# Side-chain replacements in a minibinder against a TIGR03847 family repeat protein

The target, a TIGR03847 family repeat protein from Actinomycetes (possibly a single domain of it): MTVVEFDPPERFILGTVGPAGQRTFFLQASDATRRVQVSLEKLHAQVLAERIGELLDQVAGLETTVAAAAEAADNAPLDTPIAEDFRVQALALSWDGERHVVLIEAHDHDPDEIDEGEATPELNSLRVSLGPAPARAFARRCETVVRAGRPACPFCGGAIDADGHICPRANGYKR

The starting minibinder, 65 residues long: PKPGEIVKIPGYLFLLRLKRDKDGRRYLDIYYPRFHIYKKDGKVVKIEILEEETEIRYIDENDDN

Predicted structure:
């Protein structure tokens, strides 16, 4: 098993590759010497961001972390070159009360299924520790990236594909 | 973990797992426990898991980003 840990990273962001409607989502974690990049489902990022907000509201307070997150915002694009180190199967979220940090984990396996068996050398994990303000900023970046998908049709509000869109108000053209 | 059991700092508070059903459709299996955090002097002293919950969300193949 290979585990790479950033505690804390210099950058930890969600971004995408590809045109709207065909985007691949990546998490990048990096510091001065290392970069780990993992691909994931849009829904992974969406639910992770929701749960980070819920956790921080309980452990760190809403108003404090929201105000501080603006100063920690990272709106720059993904670092290049973009390459997949592994594909995420599981994301985990926990809290370290002694260090006052959120712990985010990405695994290419189910971490609950390794108790009885020895983990194989091919398994990969990424671990990231963030203070509350950087964690809220990360979650807000995820919300922004998730929401920035296909543009909305001005007539029906539905998503517009790169190849077009079937608009119920105009005509049935799609693909 | 059992509902109502007092737990020292647990493993995962949330776990999001990508799975496939028998028809090959992809879904997210979301471990989503209800918990309460106890603080003393601003420090978290214990986390109590009140109820274990799971949620399933299917990945919409037409929502391709």
């Amino acid at each position: 098993m290979t585990v790479v840990e950033f505690d804390p990273p210099e950058r930890f962001i969600l971004g995408t590759v590809g045109p709207a409607g065909q985007r691949t989502f990546f998490l990048q974690a990096s510091d001065a010497t290392r970069r780990v990049q993992v691909s994931l489902e849009k829904l992974h990022a969406q639910v992770l961001a929701e749960r980070i907000g819920e956790l921080l509201d309980q452990v760190a307070g809403l108003e404090t972390t929201v105000a501080a997150a603006a100063e920690a915002a990272d709106n720059a694009p993904l670092d290049t070159p973009i390459a997949e180190d592994f594909r995420v199967q599981a994301l985990a979220l926990s809290w370290d009360g002694e260090r006052h940090v959120v712990l985010i984990e990405a695994h290419d396996h189910d971490p609950d299924e390794i108790d009885e068996g020895e983990a194989t050398p091919e398994l990969n994990s990424l671990r990231v520790s963030l203070g509350p303000a950087p964690a809220r900023a990360f979650a807000r970046r995820c919300e922004t990236v998730v929401r920035a998908g296909r543009p909305a049709c001005p007539f029906c509000g539905g998503a517009i594909d790169a190849d077009g869109h079937i608009c119920p108000r105009a005509n049935g053209y799609k693909r | 973990p059992k509902p109502g059991e007092i737990v020292k700092i647990p493993g995962y508070l949330f776990l999001l797992r990508l799975k496939r059903d028998k028809d090959g459709r992809r879904y997210l299996d979301i471990y989503y426990p209800r918990f309460h955090i106890y603080k003393k002097d601003g420090k978290v002293v214990k986390i109590e898991i009140l109820e274990e919950e799971t949620e399933i969300r299917y990945i919409d193949e037409n929502d391709d980003n």

The site combined an exposed strand of the target with a neighbouring helix. Binder residues 13 to 18, in the first strand, ran alongside target Gln89 to Leu93, joined by backbone hydrogen bonds. Binder Leu16, Leu28 and Ile30 covered a helical patch formed by target Leu43, His44 and Val47. Around it, binder Arg17, Arg26 and Arg57 formed salt bridges with target Asp110, Glu41 and Glu50, respectively, while the binder's C-terminal tail reached the target loop at Gly21 to Arg23.

All structures and binding effects described here were computed, not measured. Each design altered the parent sequence, meaning the best binder up to that point.

## 1. Leu15Ala

Leu15Ala left predicted binding about the same. In the binder's first strand, leucine had rested against target Ala92 and Pro111, whereas alanine only grazed target Leu91 and Ala92. The larger side chain therefore seemed dispensable, although a new backbone hydrogen bond from binder Asp64 to target Gln22 may have offset its loss. The replacement was not kept.

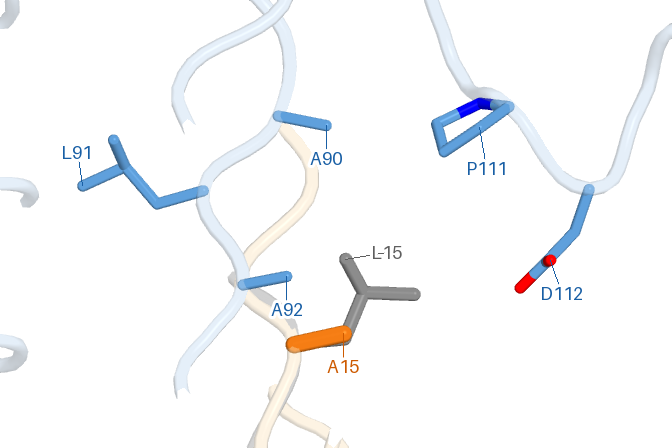
Leu15Ala, with the old side chain in gray, the new one in orange and target residues, including Ala92 and Pro111, in blue. Throughout, dashed lines are the polar contacts of just the one model drawn; a bond that most other predictions lack is treated as absent in the text.

## 2. Arg17Leu + Arg26Asn

Arg17Leu + Arg26Asn was predicted to impair binding and was discarded. Leu17 still touched target Asp110 and also reached Gln89 and Ala90, but could not form arginine's salt bridge. In the second strand, Asn26 gave up the bridge to target Glu41 and found no stable partner. Losing positive charges opposite acidic residues was a plausible cause, though neither replacement was tested alone.

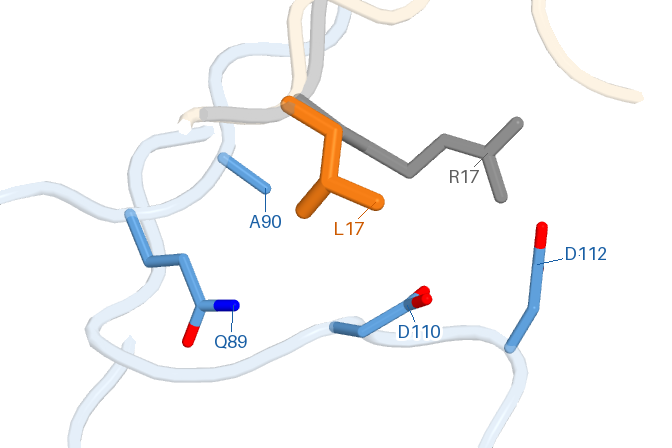
Arg17Leu beside target Gln89, Ala90, Asp110 and Asp112.

## 3. Leu13Trp

With Leu13Trp, the modelled interface was no better or worse, and the parent sequence stood. Tryptophan preserved the backbone hydrogen bond to target Leu93 and the contact with Leu55, while exchanging target Ser94 for Arg51 and Gln58. Meanwhile binder Phe35 lost its hold on that same Gln58, so the larger ring may mainly have redistributed the packing.

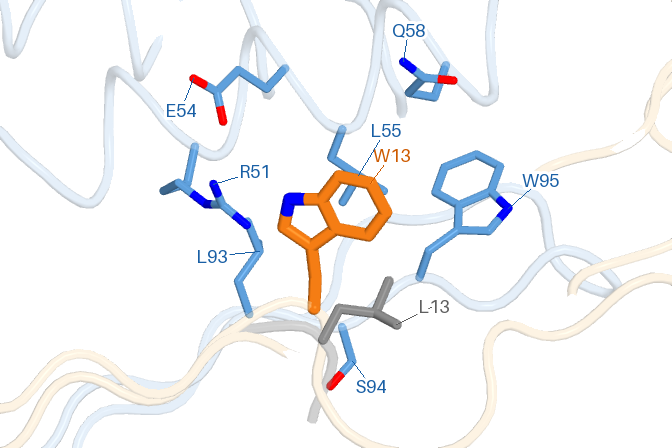
Leu13Trp among target residues including Arg51, Leu55, Gln58 and Leu93.

## 4. Ile9Val

Ile9Val made no appreciable difference to predicted binding and was not retained. This first-strand isoleucine had only brushed target Trp95, and valine, one carbon smaller, made no lasting contact. There was apparently little to lose.

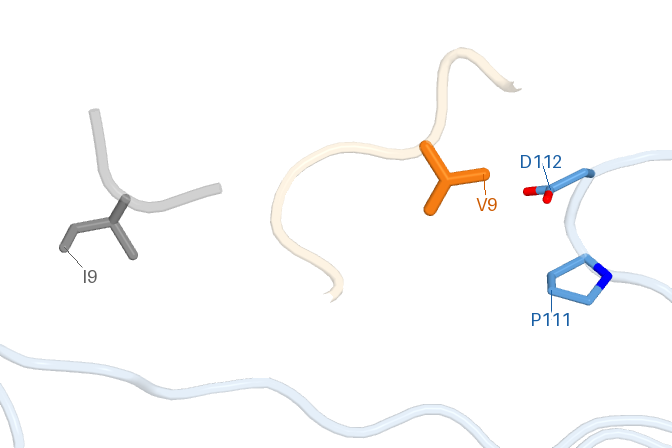
Ile9Val near target Pro111 and Asp112, with the old binder superimposed on the new pose.

## 5. Asn65His

Computed binding held level with Asn65His, so asparagine stayed. At the binder's C terminus, it had touched target Lys42 and made backbone hydrogen bonds to target Gly21 and Arg23. Histidine bonded through its backbone to target Arg23 and Arg87, while binder Asp64 gained hydrogen bonds along target Gly21 to Arg23. The tail seemed to have more than one comparable arrangement.

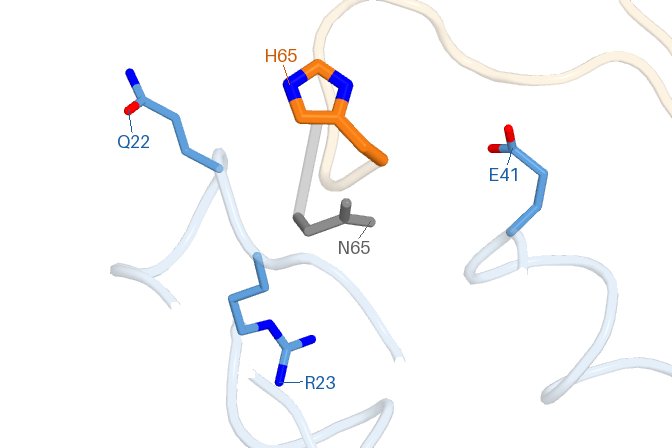
Asn65His near target Gln22, Arg23 and Glu41, with the old binder overlaid on the new pose.

## 6. Leu16Met + Asn65Gln

Leu16Met + Asn65Gln was predicted to be neutral and was not carried forward. Methionine, hydrophobic and flexible, reproduced leucine's contacts with target His44, Val47 and Leu91, including the backbone bond to Leu91. In the tail, Gln65 lay against target Gly21 and Gln22 and kept a backbone hydrogen bond to Arg23. Both replacements largely conserved the original chemistry, which fitted the result.

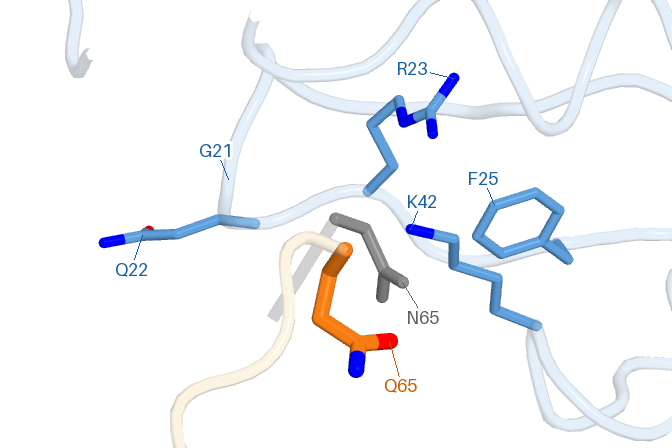
Asn65Gln with target Gly21, Gln22, Arg23, Phe25 and Lys42.

## 7. Ile30Trp

The modelled interface deteriorated with Ile30Trp, which was rejected. From the second strand, isoleucine had sat against Val47 of the target helix, but tryptophan made no consistent target contact. Its broad, rigid ring probably could not settle where a compact branched side chain had fitted. Extra hydrophobic surface is of little use unless its shape suits the space.

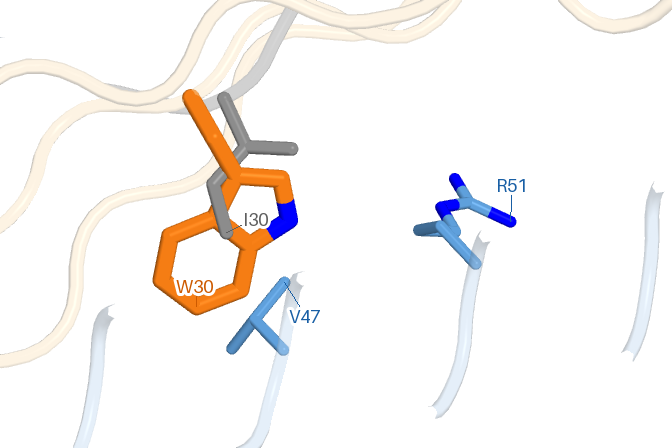
Ile30Trp beside target Val47 and Arg51.

## 8. Leu13Val

Leu13Val neither improved nor impaired predicted binding, and leucine remained. The shorter valine no longer reached target Leu55, but it kept the contact with target Ser94 and the backbone bond to Leu93. Together with Leu13Trp, this suggested that the position accepted hydrophobic side chains of quite different sizes.

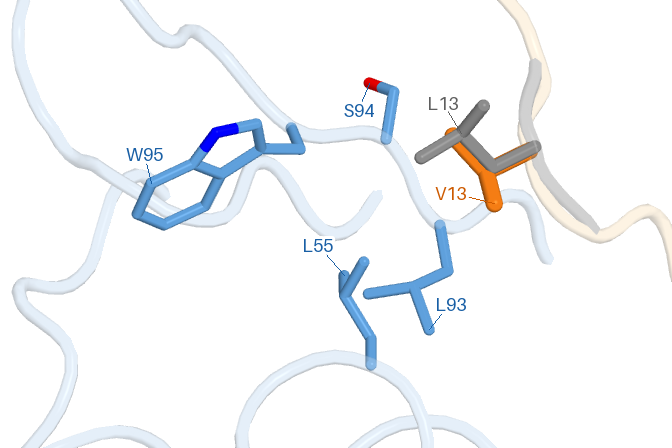
Leu13Val with target Leu55, Leu93, Ser94 and Trp95.

## 9. Asp63Gln

After Asp63Gln, the modelled interface was about as good as before, and the replacement was set aside. The tail aspartate had formed a salt bridge with target Lys42, whereas neutral glutamine had no regular partner. A charge pair on a tail may be worth little because water competes for both charges and the chain can rearrange.

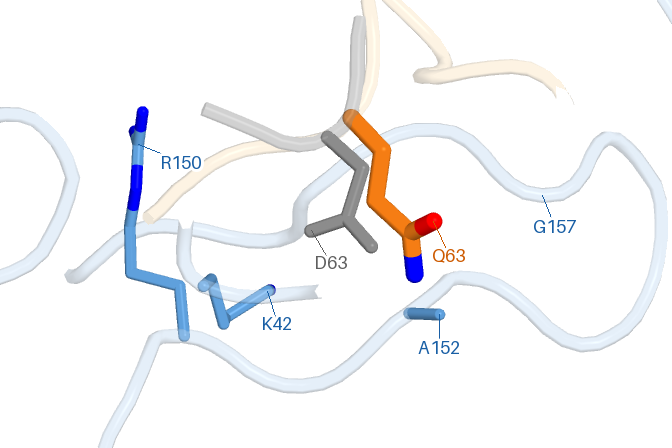
Asp63Gln near target Lys42, Arg150, Ala152 and Gly157.

## 10. Val44Trp

Val44Trp had essentially no effect on computed binding and was not adopted. Neither valine nor tryptophan at this third-strand position stayed in contact with the target, so the added bulk presumably had nothing to engage.

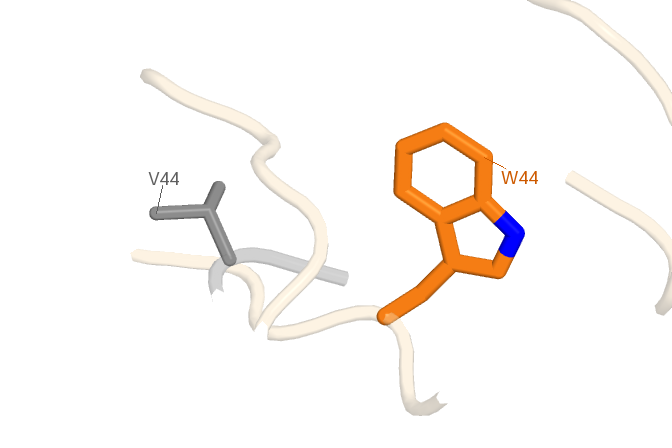
Val44Trp, with the old binder superimposed on the new pose and no target residue near enough to draw.

## 11. Phe14Tyr

Phe14Tyr was predicted to improve binding, and this design became the parent sequence. Both rings lay against target Arg51 and Leu93, and the backbone bond to Leu93 persisted. Nearby, binder Tyr12 switched its hydrogen bond from target Glu105 to Asp112. The added hydroxyl may have suited the charged surroundings of target Arg51, but the unchanged contacts at position 14 did not themselves explain the gain.

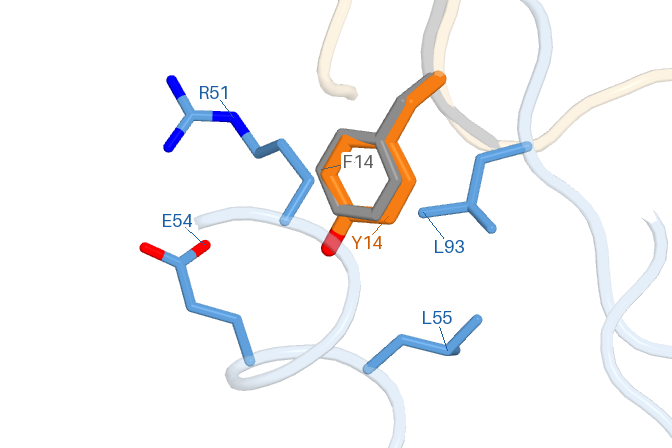
Phe14Tyr among target Arg51, Glu54, Leu55 and Leu93.

## 12. Asp64Asn

On the new parent sequence, Asp64Asn left predicted binding much as it was and was not kept. Aspartate had touched target Arg150 and hydrogen-bonded to its backbone. Asparagine instead met target Gly21 and formed a backbone bond with Gln22. The tail again appeared to trade one attachment for another of similar value.

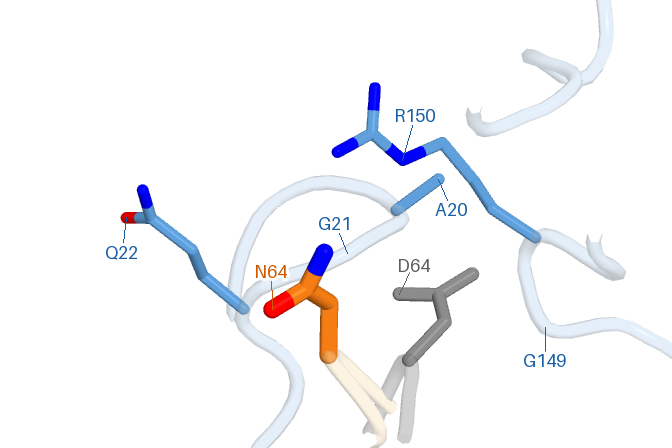
Asp64Asn with target residues including Gly21, Gln22 and Arg150.

## 13. Leu15Arg + Asp63Asn

The modelled interface held steady with Leu15Arg + Asp63Asn, and neither replacement was retained. Arg15 exchanged leucine's nonpolar contacts with target Ala92 and Pro111 for a salt bridge to target Asp112, while Asn63 lost the bridge to target Lys42. The effects could have cancelled, but the earlier single replacements at both positions suggested that each was simply tolerant.

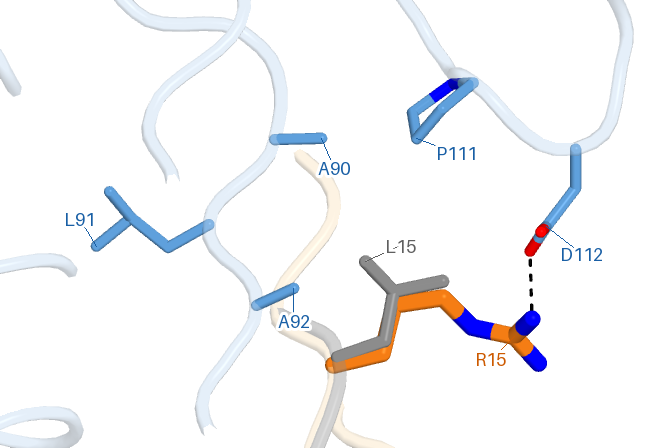
Leu15Arg near target residues including Ala92, Pro111 and Asp112.

## 14. Val44Leu + Asn65Gln

Val44Leu + Asn65Gln was predicted to impair binding, so the pair was dropped. In this parent sequence, binder Val44 touched target Val59, a contact that leucine lost, and binder Phe35 and Ile37 also parted from target Gln58. Gln65 stayed beside target Arg23 but lost the backbone-to-backbone bond with it. Since Asn65Gln had appeared in a neutral design, poorer packing along the target helix was a reasonable suspect. That earlier design had a different parent and partner replacement, however, so the cause remained uncertain.

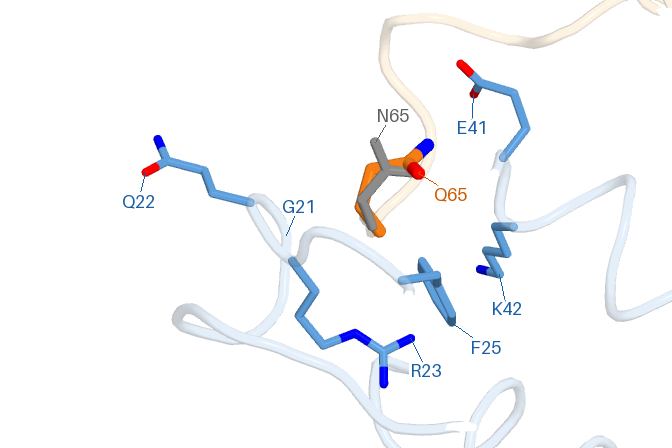
Asn65Gln beside target residues including Gln22, Arg23 and Lys42.

## 15. Pro33Leu + His36Phe

With Pro33Leu + His36Phe, the modelled interface improved greatly, and the design became the parent sequence. Neither second-strand position made persistent contact with the target, before or after. The differences appeared in the first strand: binder Ile9 gained contacts with target Gly97 and Glu98, and binder Tyr12 left target Ala92 and Asp112 for Leu55. Binder Leu13 also lost its backbone bond to target Leu93.

The effect was therefore probably indirect. Proline lacks an amide hydrogen and restricts the backbone, while phenylalanine generally suits strands, so the pair may have changed how the binder's sheet presented its first strand. Neither replacement could be credited separately.

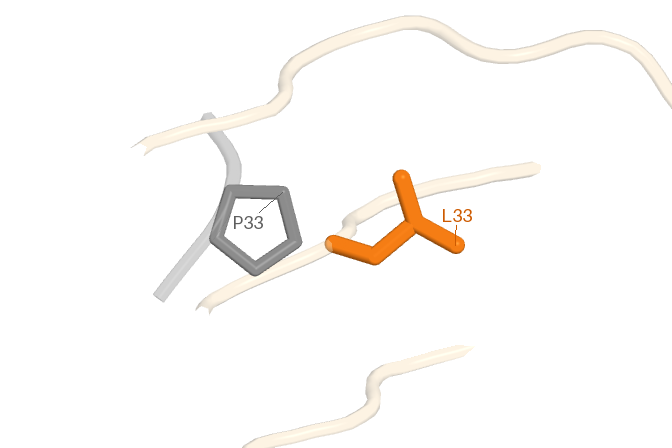
Pro33Leu, with no target residue close enough to be shown.

## 16. Arg34Leu + Asn65Leu

Arg34Leu + Asn65Leu made the modelled interface deteriorate and was discarded. Second-strand Arg34 had only skimmed target Gln58, and leucine there made no stable contact. Asn65 had nestled against target Arg23, Phe25 and Lys42, with hydrogen bonds to Arg23. Leu65 made only glancing contacts, and binder Asp64 lost its backbone bond to target Gln22. A nonpolar side chain may have loosened the tail, although an effect of Arg34Leu could not be excluded.

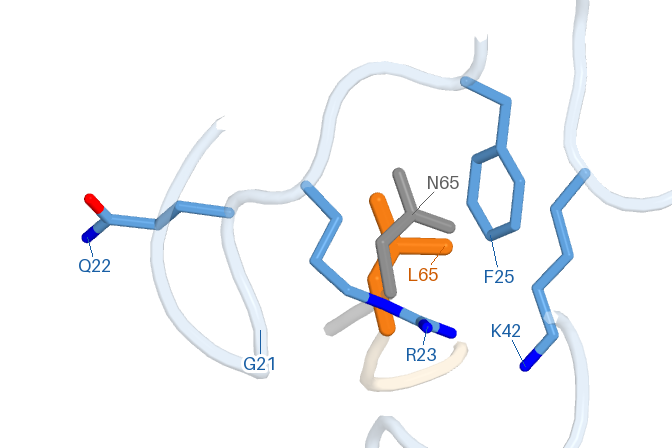
Asn65Leu with target Gly21, Gln22, Arg23, Phe25 and Lys42.

## 17. Leu28Met

Predicted binding was essentially unchanged by Leu28Met, and leucine was retained. From the second strand, both side chains covered target Leu43, His44 and Val47. Methionine appeared to offer this helical patch an equivalent hydrophobic surface.

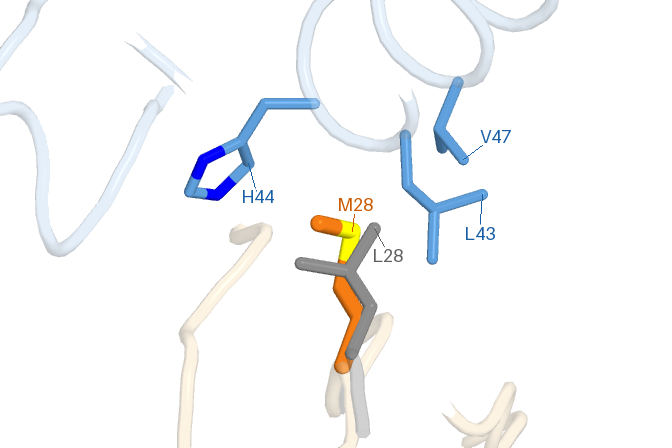
Leu28Met beside target Leu43, His44 and Val47.

## The best design and what the target favored

Design 15 was the best overall. It carried Phe14Tyr + Pro33Leu + His36Phe and was predicted to bind far better than the starting minibinder, with a confidently modelled interface.

Its sequence: PKPGEIVKIPGYLYLLRLKRDKDGRRYLDIYYLRFFIYKKDGKVVKIEILEEETEIRYIDENDDN

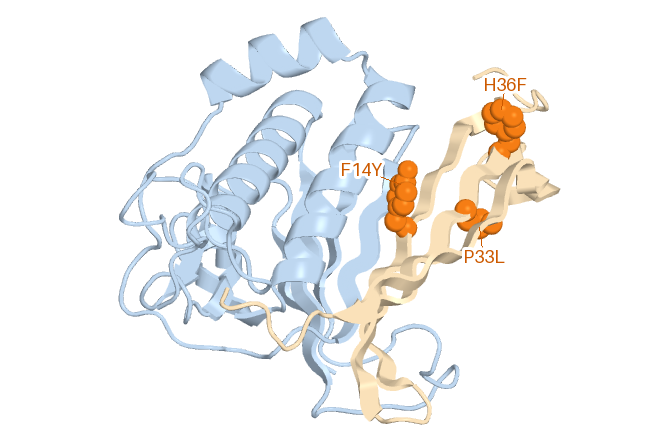
The whole final complex, with the target in pale blue, the binder in pale orange and side chains that differ from the start as orange spheres.

The predictions favored a binder that paired with the target's exposed strand while covering the adjacent helix. In the best model, binder Tyr12, Tyr14, Leu16 and Leu18 made backbone hydrogen bonds with target Trp95, Leu93, Leu91 and Gln89, respectively. Tyrosine was preferred to phenylalanine at binder position 14, where it also hydrogen-bonded to target Glu54 in that model. Medium-sized hydrophobic side chains at binder positions 16, 28 and 30 suited the patch around target Val47. The largest gain came from Leu33 and Phe36 together, apparently acting through the binder's own structure.

At the edges, the predictions favored keeping binder Arg17 and Arg26 opposite target Asp110 and Glu41 and, less certainly, Val44 and a polar residue at binder position 65. Binder positions 9, 13, 15, 63 and 64 tolerated the replacements tried without benefiting from them. The clearest things to avoid were tryptophan at position 30 and the joint removal of the arginines at 17 and 26.